The target was a thiamine-binding protein domain-containing protein from Deferribacterales.

Target sequence: MSAMVFFSATPIGKEESVSKYVARVVKKIKESGFNWQLTPMGTIVEGENLKEVLNVVADAVEELKDCNRISISIKIDYRRDRKSGLDKKVESVMSKIEK

Starting nanobody, numbered sequentially along the chain: QVQLQESGGGLVQAGGSLRLSCAASGSIFFIYLMGWYRQAPGKQRELVAAINFNGKTIYANSVKGRFTISRDNAANTVYLQMNSLKPEDTAVYYCNVEAYDGDFDEYDYWGQGTQVTVSS

Here is the predicted structure of the unmutated complex.
């Protein structure tokens, strides 16, 4: 299984750059041991268990305890037939029929 | 819409080296997986190597220890360093990219292929 979670968390009412808040969140995600990447539009976390991945996202957002209001967007691509991108060779046999 | 540009193929003597590059461009939100496949005449296309967004890799058994895959996420580019080349490595090599577009829809993209010929 693959639960790929894309999220962004934006403090509301802050007029300065949000980069320091993103750095705190990303540090917590990095410490979780899940697959992750920072993108210009938000942070990606991937694991096999959706509930566990979402718990890590929630824990990371708690690093913003000094923010009174946080807007969070979350998108999830959840694939029961995919483990990780490294298992692509097993599942992609049919995409090679045209060879 | 994503375009792939492969380069670095050619003719090389057995025991030699080549480095393949594949740059992805266009409307890309996030590249999940990049890889190289190859197809020799009369044979099925086979995976050579793949690398996911966090740098984990997989290799076909026939190339382990000789080929190295890497990616540059800032440049949306994947590389295949091919050392100790053998005549059986002769094939058209295809870049493959699994990427999400701006609507968070995932698509599978293929390059046009680059010929690698290893002479004995």
């Amino acid at each position: 299984m693959s639960a790929m979670v894309f999220f962004s968390a934006t403090p509301i009412g802050k007029e300065e750059s949000v980069s320091k808040y993103v750095a705190r969140v990303v540090k917590k995600i990095k410490e979780s041991g899940f697959n992750w990447q920072l993108t210009p539009m938000g942070t990606i976390v991937e694991g096999e268990n959706l509930k566990e991945v979402l718990n890590v996202v929630a824990d990371a957002v708690e690093e913003l305890k000094d923010c009174n209001r946080i807007s969070i967007s979350i998108k999830i691509d959840y694939r029961r037939d995919r483990k990780s991108g490294l298992d692509k060779k097993v599942e992609s046999v049919m995409s090679k029929i045209e060879k | 819409q994503v375009q792939l540009q492969e380069s670095g193929g050619g003719l090389v003597q057995a025991g030699g080296s080549l480095r393949l590059s594949c740059a992805a461009s266009g409307s890309i939100f996030f590249i999940y997986l990049m890889g190289w496949y190859r197809q020799a005449p009369g044979k099925q296309r086979e995976l050579v190597a793949a690398i996911n967004f966090n740098g984990k890799t997989i290799y076909a058994n026939s190339v382990k220890g000789r080929f190295t895959i890497s990616r540059d996420n800032a440049a949306n580019t994947v590389y295949l360093q091919m050392n100790s080349l053998k005549p059986e490595d002769t094939a058209v090599y295809y870049c493959n990219v699994e990427a999400y577009d701006g609507d968070f829809d995932e698509y599978d993209y293929w390059g046009q292929g680059t010929q690698v010929t290893v002479s004995s």

None of these binders was made or assayed, so all structures and binding effects are predictions.

The first candidate was Y100->L/F104->L, shrinking two aromatics in the nanobody's CDR3. The starting design, which served as the baseline, had no reliable pose from which to read contacts. With both leucines introduced, the prediction was looser binding. The candidate had no reliable pose either, leaving the drop unexplained.

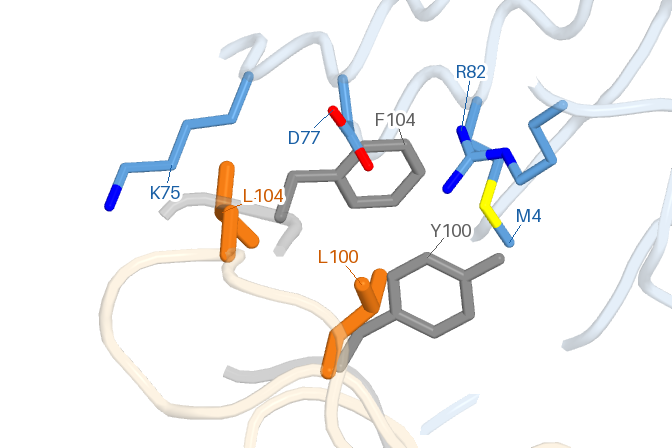
Y100->L/F104->L near target M4, K75, D77 and R82, with the old binder laid onto the new pose (old side chains gray, new ones orange, target residues blue). The close-ups each come from a single predicted structure, whose polar contacts are dashed; the text goes by what most predictions agree on, which may be fewer bonds.

N54->S/I58->R changed two CDR2 residues, again with no known contacts. It was a predicted gain for binding and became the baseline. A credible pose emerged, with S54 hydrogen-bonded to target N35, while R58 lay against target L86 and formed a salt bridge with D87. These polar pairings may have anchored CDR2 to both strand and helix.

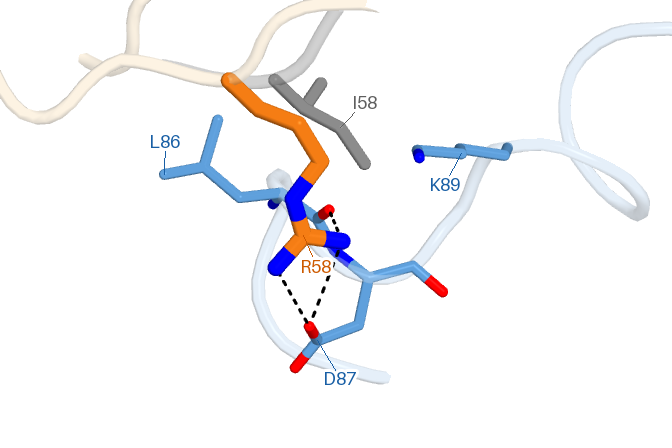
I58->R with target L86, D87 and K89.

In F30->L/D108->E, F30 of CDR1 had rested on target M4, Q37 and I44, and D108 of CDR3 on target K96. Predicted binding showed essentially no change, and the baseline stayed. L30 retained target M4 and I44, while E108 only grazed target K89. Leucine seemed to be enough for this largely hydrophobic strand patch.

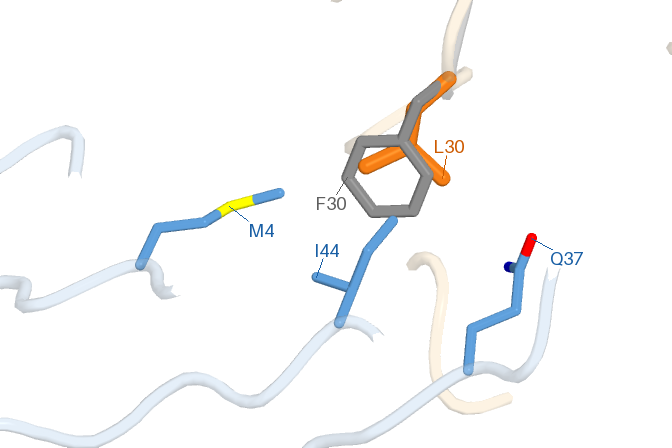
F30->L with target M4, Q37 and I44.

I51->M/E98->D altered a CDR2 residue that brushed target L86 and a CDR3 residue salt-bridged to target K88. Binding-wise, the variant was predicted to be improved, and both mutations joined the baseline. M51 remained peripheral, D98 kept the bridge, and binder E106 gained its own bridge to K88. The shorter acid may have let that lysine reach both partners, although neither mutation was tried alone.

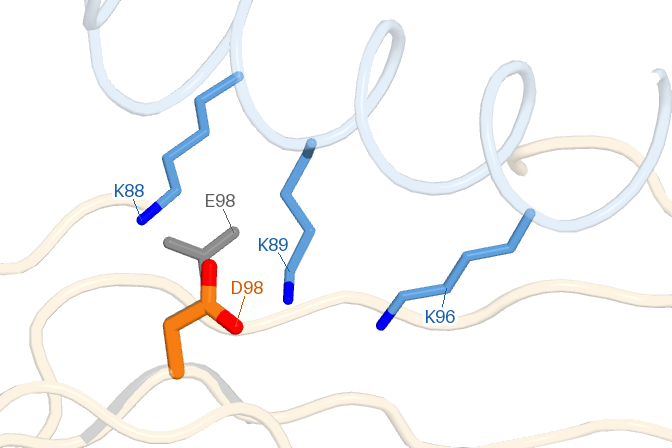
E98->D with target K88, K89 and K96.

Next came R58->Y/F104->Y. R58 had contacted target L86 and D87, and F104 had covered target M4, F6, K75, I76 and D77. The prediction was steady binding, so the baseline stood. Y58 gave up the salt bridge but packed against target L86 and V90, while Y104 kept only target F6 and K75. Added helix packing may have offset the losses.

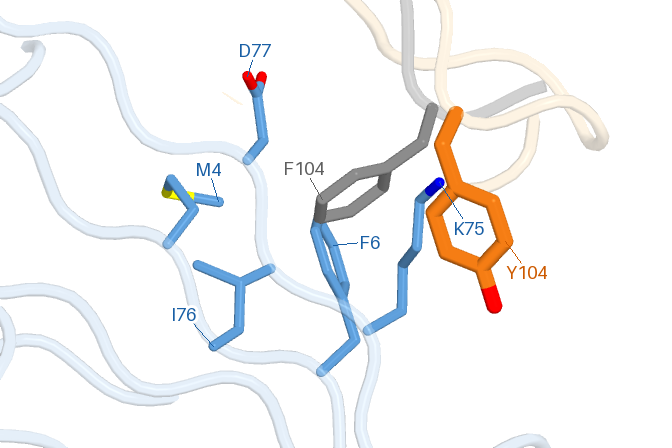
F104->Y with target M4, F6, K75, I76 and D77.

Y100->K/E106->D changed CDR3. Y100 had packed on target M4 and hydrogen-bonded to D77 and R82, while E106 bridged target R79, R82 and K88 despite lying near the acidic D77. The pair was a computed loss for binding and was dropped. K100 paired with target D77 but brought positive charge close to R82, and D106 no longer reached target K88. A neutral tyrosine probably suits this mix of charges better.

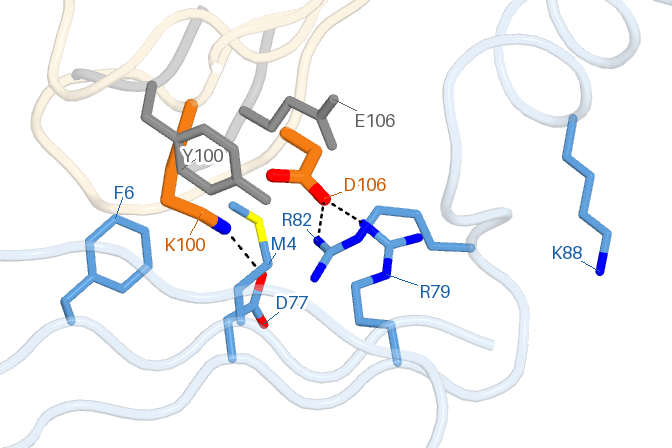
Y100->K/E106->D with target M4, D77, R79, R82 and K88.

L33->S/Y100->W replaced a CDR1 leucine lying against target G85, K88 and K89, along with the tyrosine that bonded to target D77 and R82. Predicted binding showed a large decrease, and the candidate was discarded with no dependable pose. Serine offers little packing surface and tryptophan lacks tyrosine's hydroxyl, so either could have been responsible.

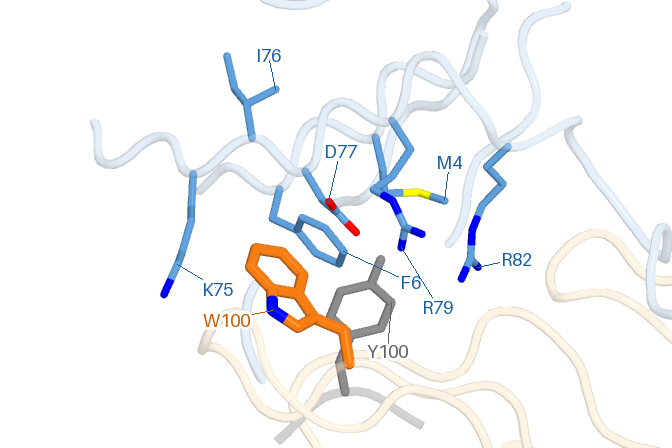
Y100->W with target M4, F6, D77 and R82.

F29->I/F30->V changed neighboring CDR1 rings, the first on target F6 and M41, the second on target M4 and I44. Binding-wise, the variant was predicted to be severely impaired and was set aside. It could not be placed with confidence. Since leucine had been tolerated at 30, these beta-branched residues may have lacked reach or distorted the loop.

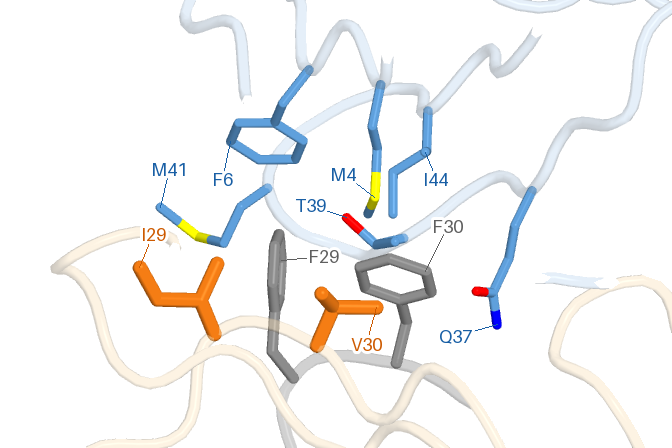
F29->I/F30->V with target M4, F6, M41 and I44.

In Y32->K/F104->L, Y32 of CDR1 had touched target M4, R82 and G85 and hydrogen-bonded to E46, while F104 spanned the target strands around F6 and K75. With these mutations, the model gave looser binding, and the baseline held. K32 kept target M4 but sat close to the like-charged R82, and L104 kept only target F6 and K75. Repulsion is a plausible cause, since Y104 had lost the same contacts without a net penalty.

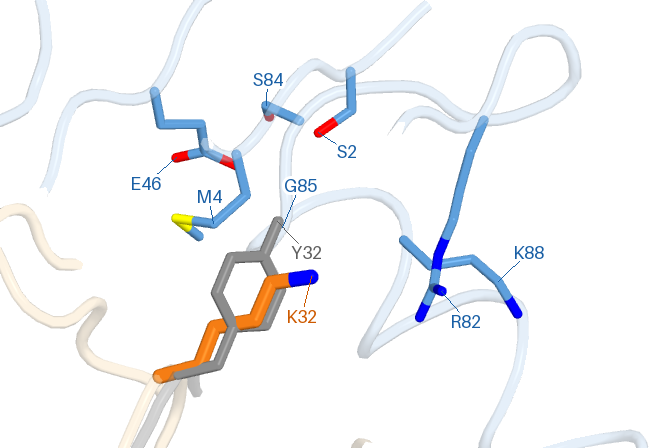
Y32->K with target M4, E46, R82 and G85.

L33->T/T57->I changed the leucine against target G85, K88 and K89 and a CDR2 threonine that skimmed target L86. It was a predicted loss for binding and was not kept. I57 stayed marginal, and T33 only brushed target L86 and K89. Threonine was probably too short to fill the space against the helix.

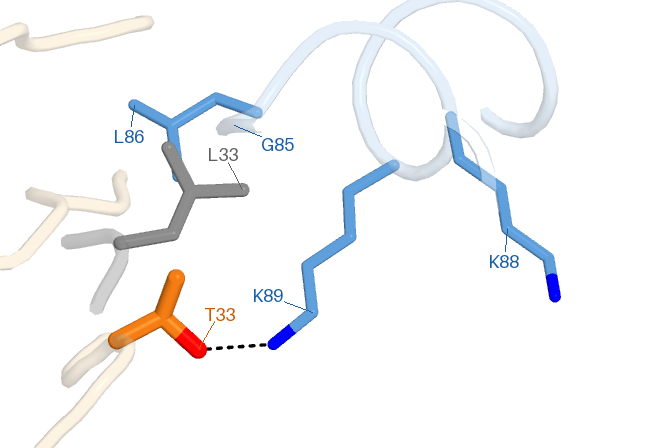
L33->T with target G85, L86, K88 and K89.

T57->S/E106->P combined that same peripheral threonine with the glutamate bridging target R79, R82 and K88. The computed change in binding was a decrease, leaving the baseline in place. S57 still hardly reached target L86, while P106 made only slight contact with target D77 and R79. Losing the salt bridges likely mattered most, though proline may also have reshaped CDR3.

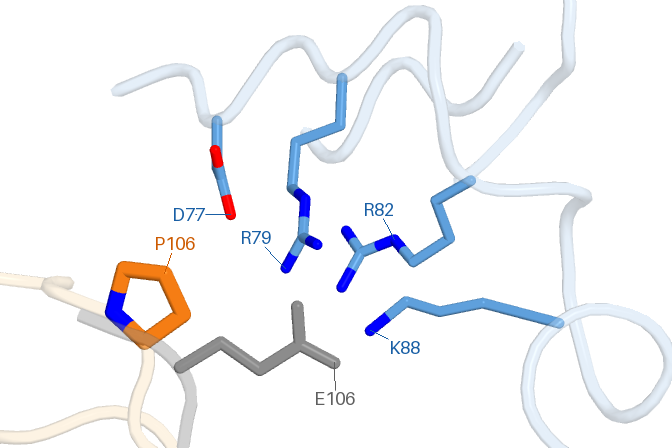
E106->P with target D77, R79, R82 and K88.

F30->S/Y32->G removed two CDR1 rings that together had covered target M4, I44, E46, R82 and G85. Binding-wise, the variant was predicted to be heavily impaired and went no further. No trustworthy pose remained. Stripping both side chains presumably left the hydrophobic strand patch uncovered, and glycine may have loosened the loop.

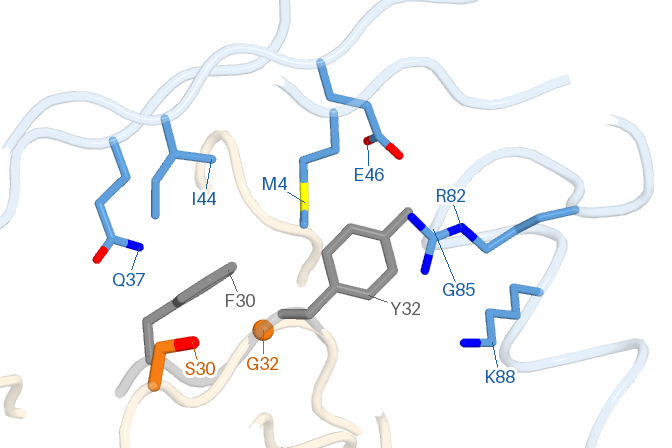
F30->S/Y32->G, laid onto the earlier design's pose, with target M4, I44, E46 and R82.

In F29->Y/L33->M, F29 had lain on target F6 and M41, and L33 on target G85, K88 and K89. Introducing both gave looser predicted binding, so neither was retained. Y29 lost target M41, M33 shifted to target L86, K89 and V90, and binder D98 lost its bridge to K88. The hydroxyl may have fitted poorly beside target M41, or the longer M33 may have shifted the helix contacts.

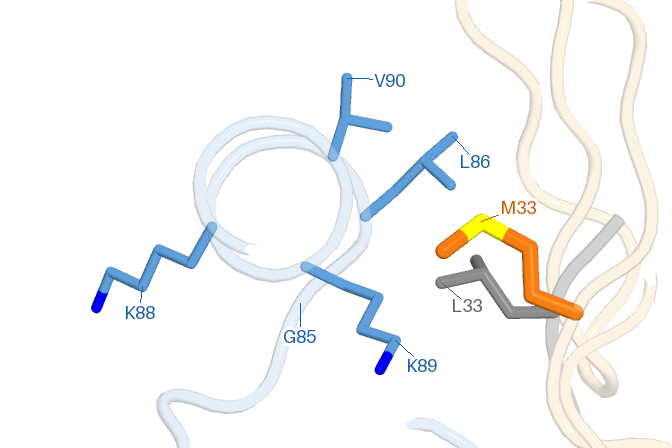
L33->M with target G85, L86, K88, K89 and V90.

F53->Y/R58->N changed CDR2. F53 had packed across target N35, W36, Q37, I44 and E46, with a backbone hydrogen bond to Q37, and R58 had bridged to target D87. The pair was a modelled loss for binding and was dropped. Y53 kept its packing but traded the backbone bond for a hydrogen bond to target E46, and binder S54 lost its bond to target N35. N58 still touched target L86 but, unlike Y58, added no packing to replace the salt bridge, which may explain part of the drop.

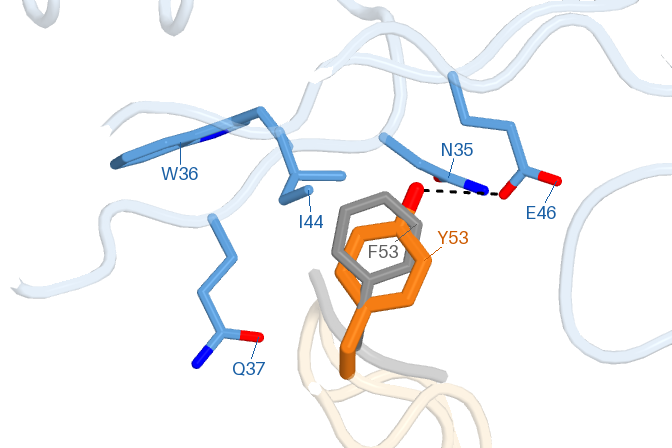
F53->Y with target N35, W36, Q37, I44 and E46.

L33->F/F53->Y enlarged the leucine beside target G85, K88 and K89 and the ring lying across the target strands around Q37. Predicted binding showed a steep decrease, with no convincing pose, and the baseline remained. Y53 had been compatible with a pose before, so crowding of the helix by F33 is the likelier cause.

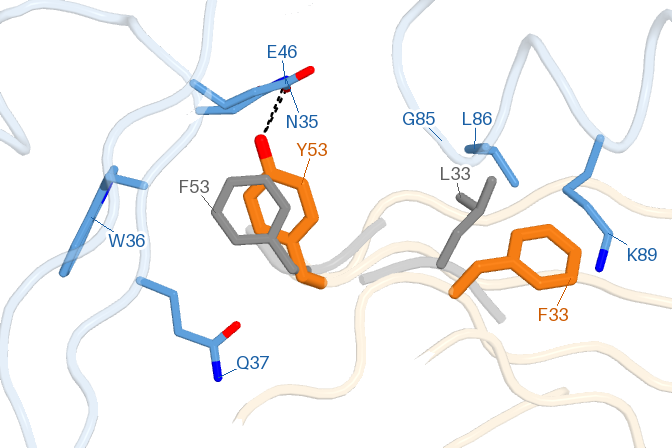
L33->F/F53->Y with target N35, Q37, E46, G85, L86 and K89.

F53->S/F104->H replaced the rings covering the target strands around Q37 and I44 and around F6 and K75. Binding-wise, the variant was expected to be greatly impaired and was discarded. Its pose was unreliable. Smaller, more polar side chains probably weakened both packing sites at once.

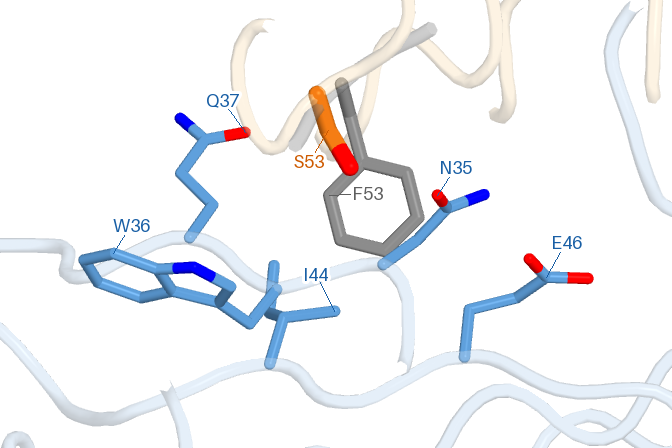
F53->S with target N35, W36, Q37, I44 and E46.

In Y32->T/N52->L, Y32 had contacted target M4, E46, R82 and G85, whereas N52 of CDR2 touched only target L86. With both introduced, the prediction was tighter binding, and this became the baseline. T32 kept only target M4, but L52 packed against target N35, G85, L86 and K89, and binder F30 left target M4 for F6, Q37 and T39. Leucine plausibly filled the space between strand and helix, outweighing the lost tyrosine contacts, though the two effects were not separated.

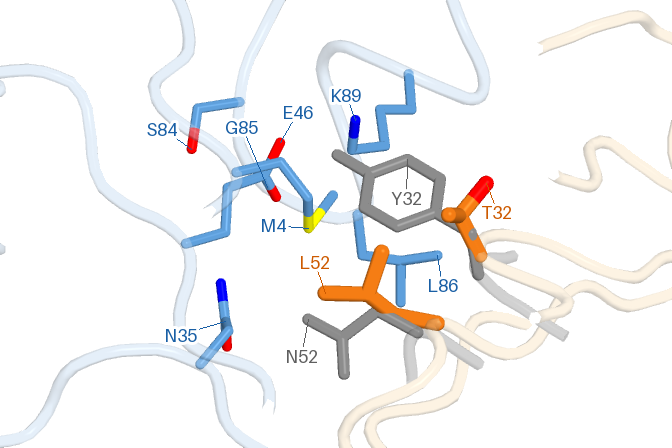
Y32->T/N52->L with target M4, N35, E46, G85, L86 and K89.

The best design carried Y32->T/I51->M/N52->L/N54->S/I58->R/E98->D. It was predicted to bind far better than the start, with moderate confidence in its interface.

Final sequence: QVQLQESGGGLVQAGGSLRLSCAASGSIFFITLMGWYRQAPGKQRELVAAMLFSGKTRYANSVKGRFTISRDNAANTVYLQMNSLKPEDTAVYYCNVDAYDGDFDEYDYWGQGTQVTVSS

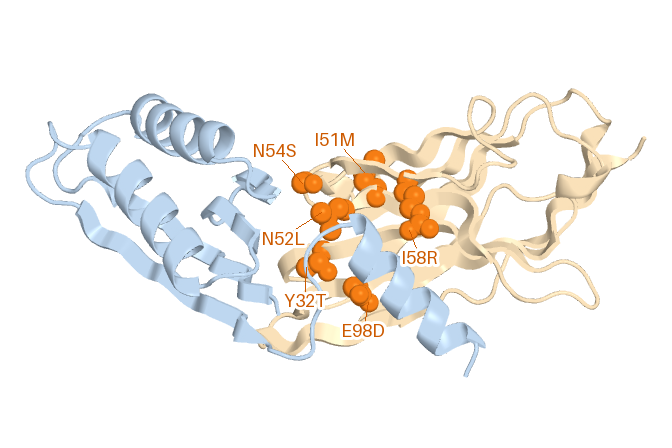
The final complex, with the target pale blue, the binder pale orange and side chains that differ from the start as orange spheres.

Against this target, the predictions favor hydrophobic cover of the strands around target M4, F6, Q37 and I44. The binder supplied it with phenylalanines at 29, 30, 53 and 104, with leucine tolerated at 30 and tyrosine at 104. At the start of the target helix they favor leucines at binder 33 and 52, while framework Y37, L47 and W110 covered target V90, V93, M94 and I97 further along.

The favored polar residues were binder Y100 for target D77 and R82, E106 for target R79 and R82, and S54 for target N35. Binder 58 could carry arginine for target D87 or tyrosine for helix packing, and 32 did not need a ring when paired with L52.

The predictions disfavor lysine near target R82, loss of the acid at binder 106, small side chains at 30 or 53, and every replacement tried for L33. Because all mutations came in pairs, these single-position preferences remain inferences.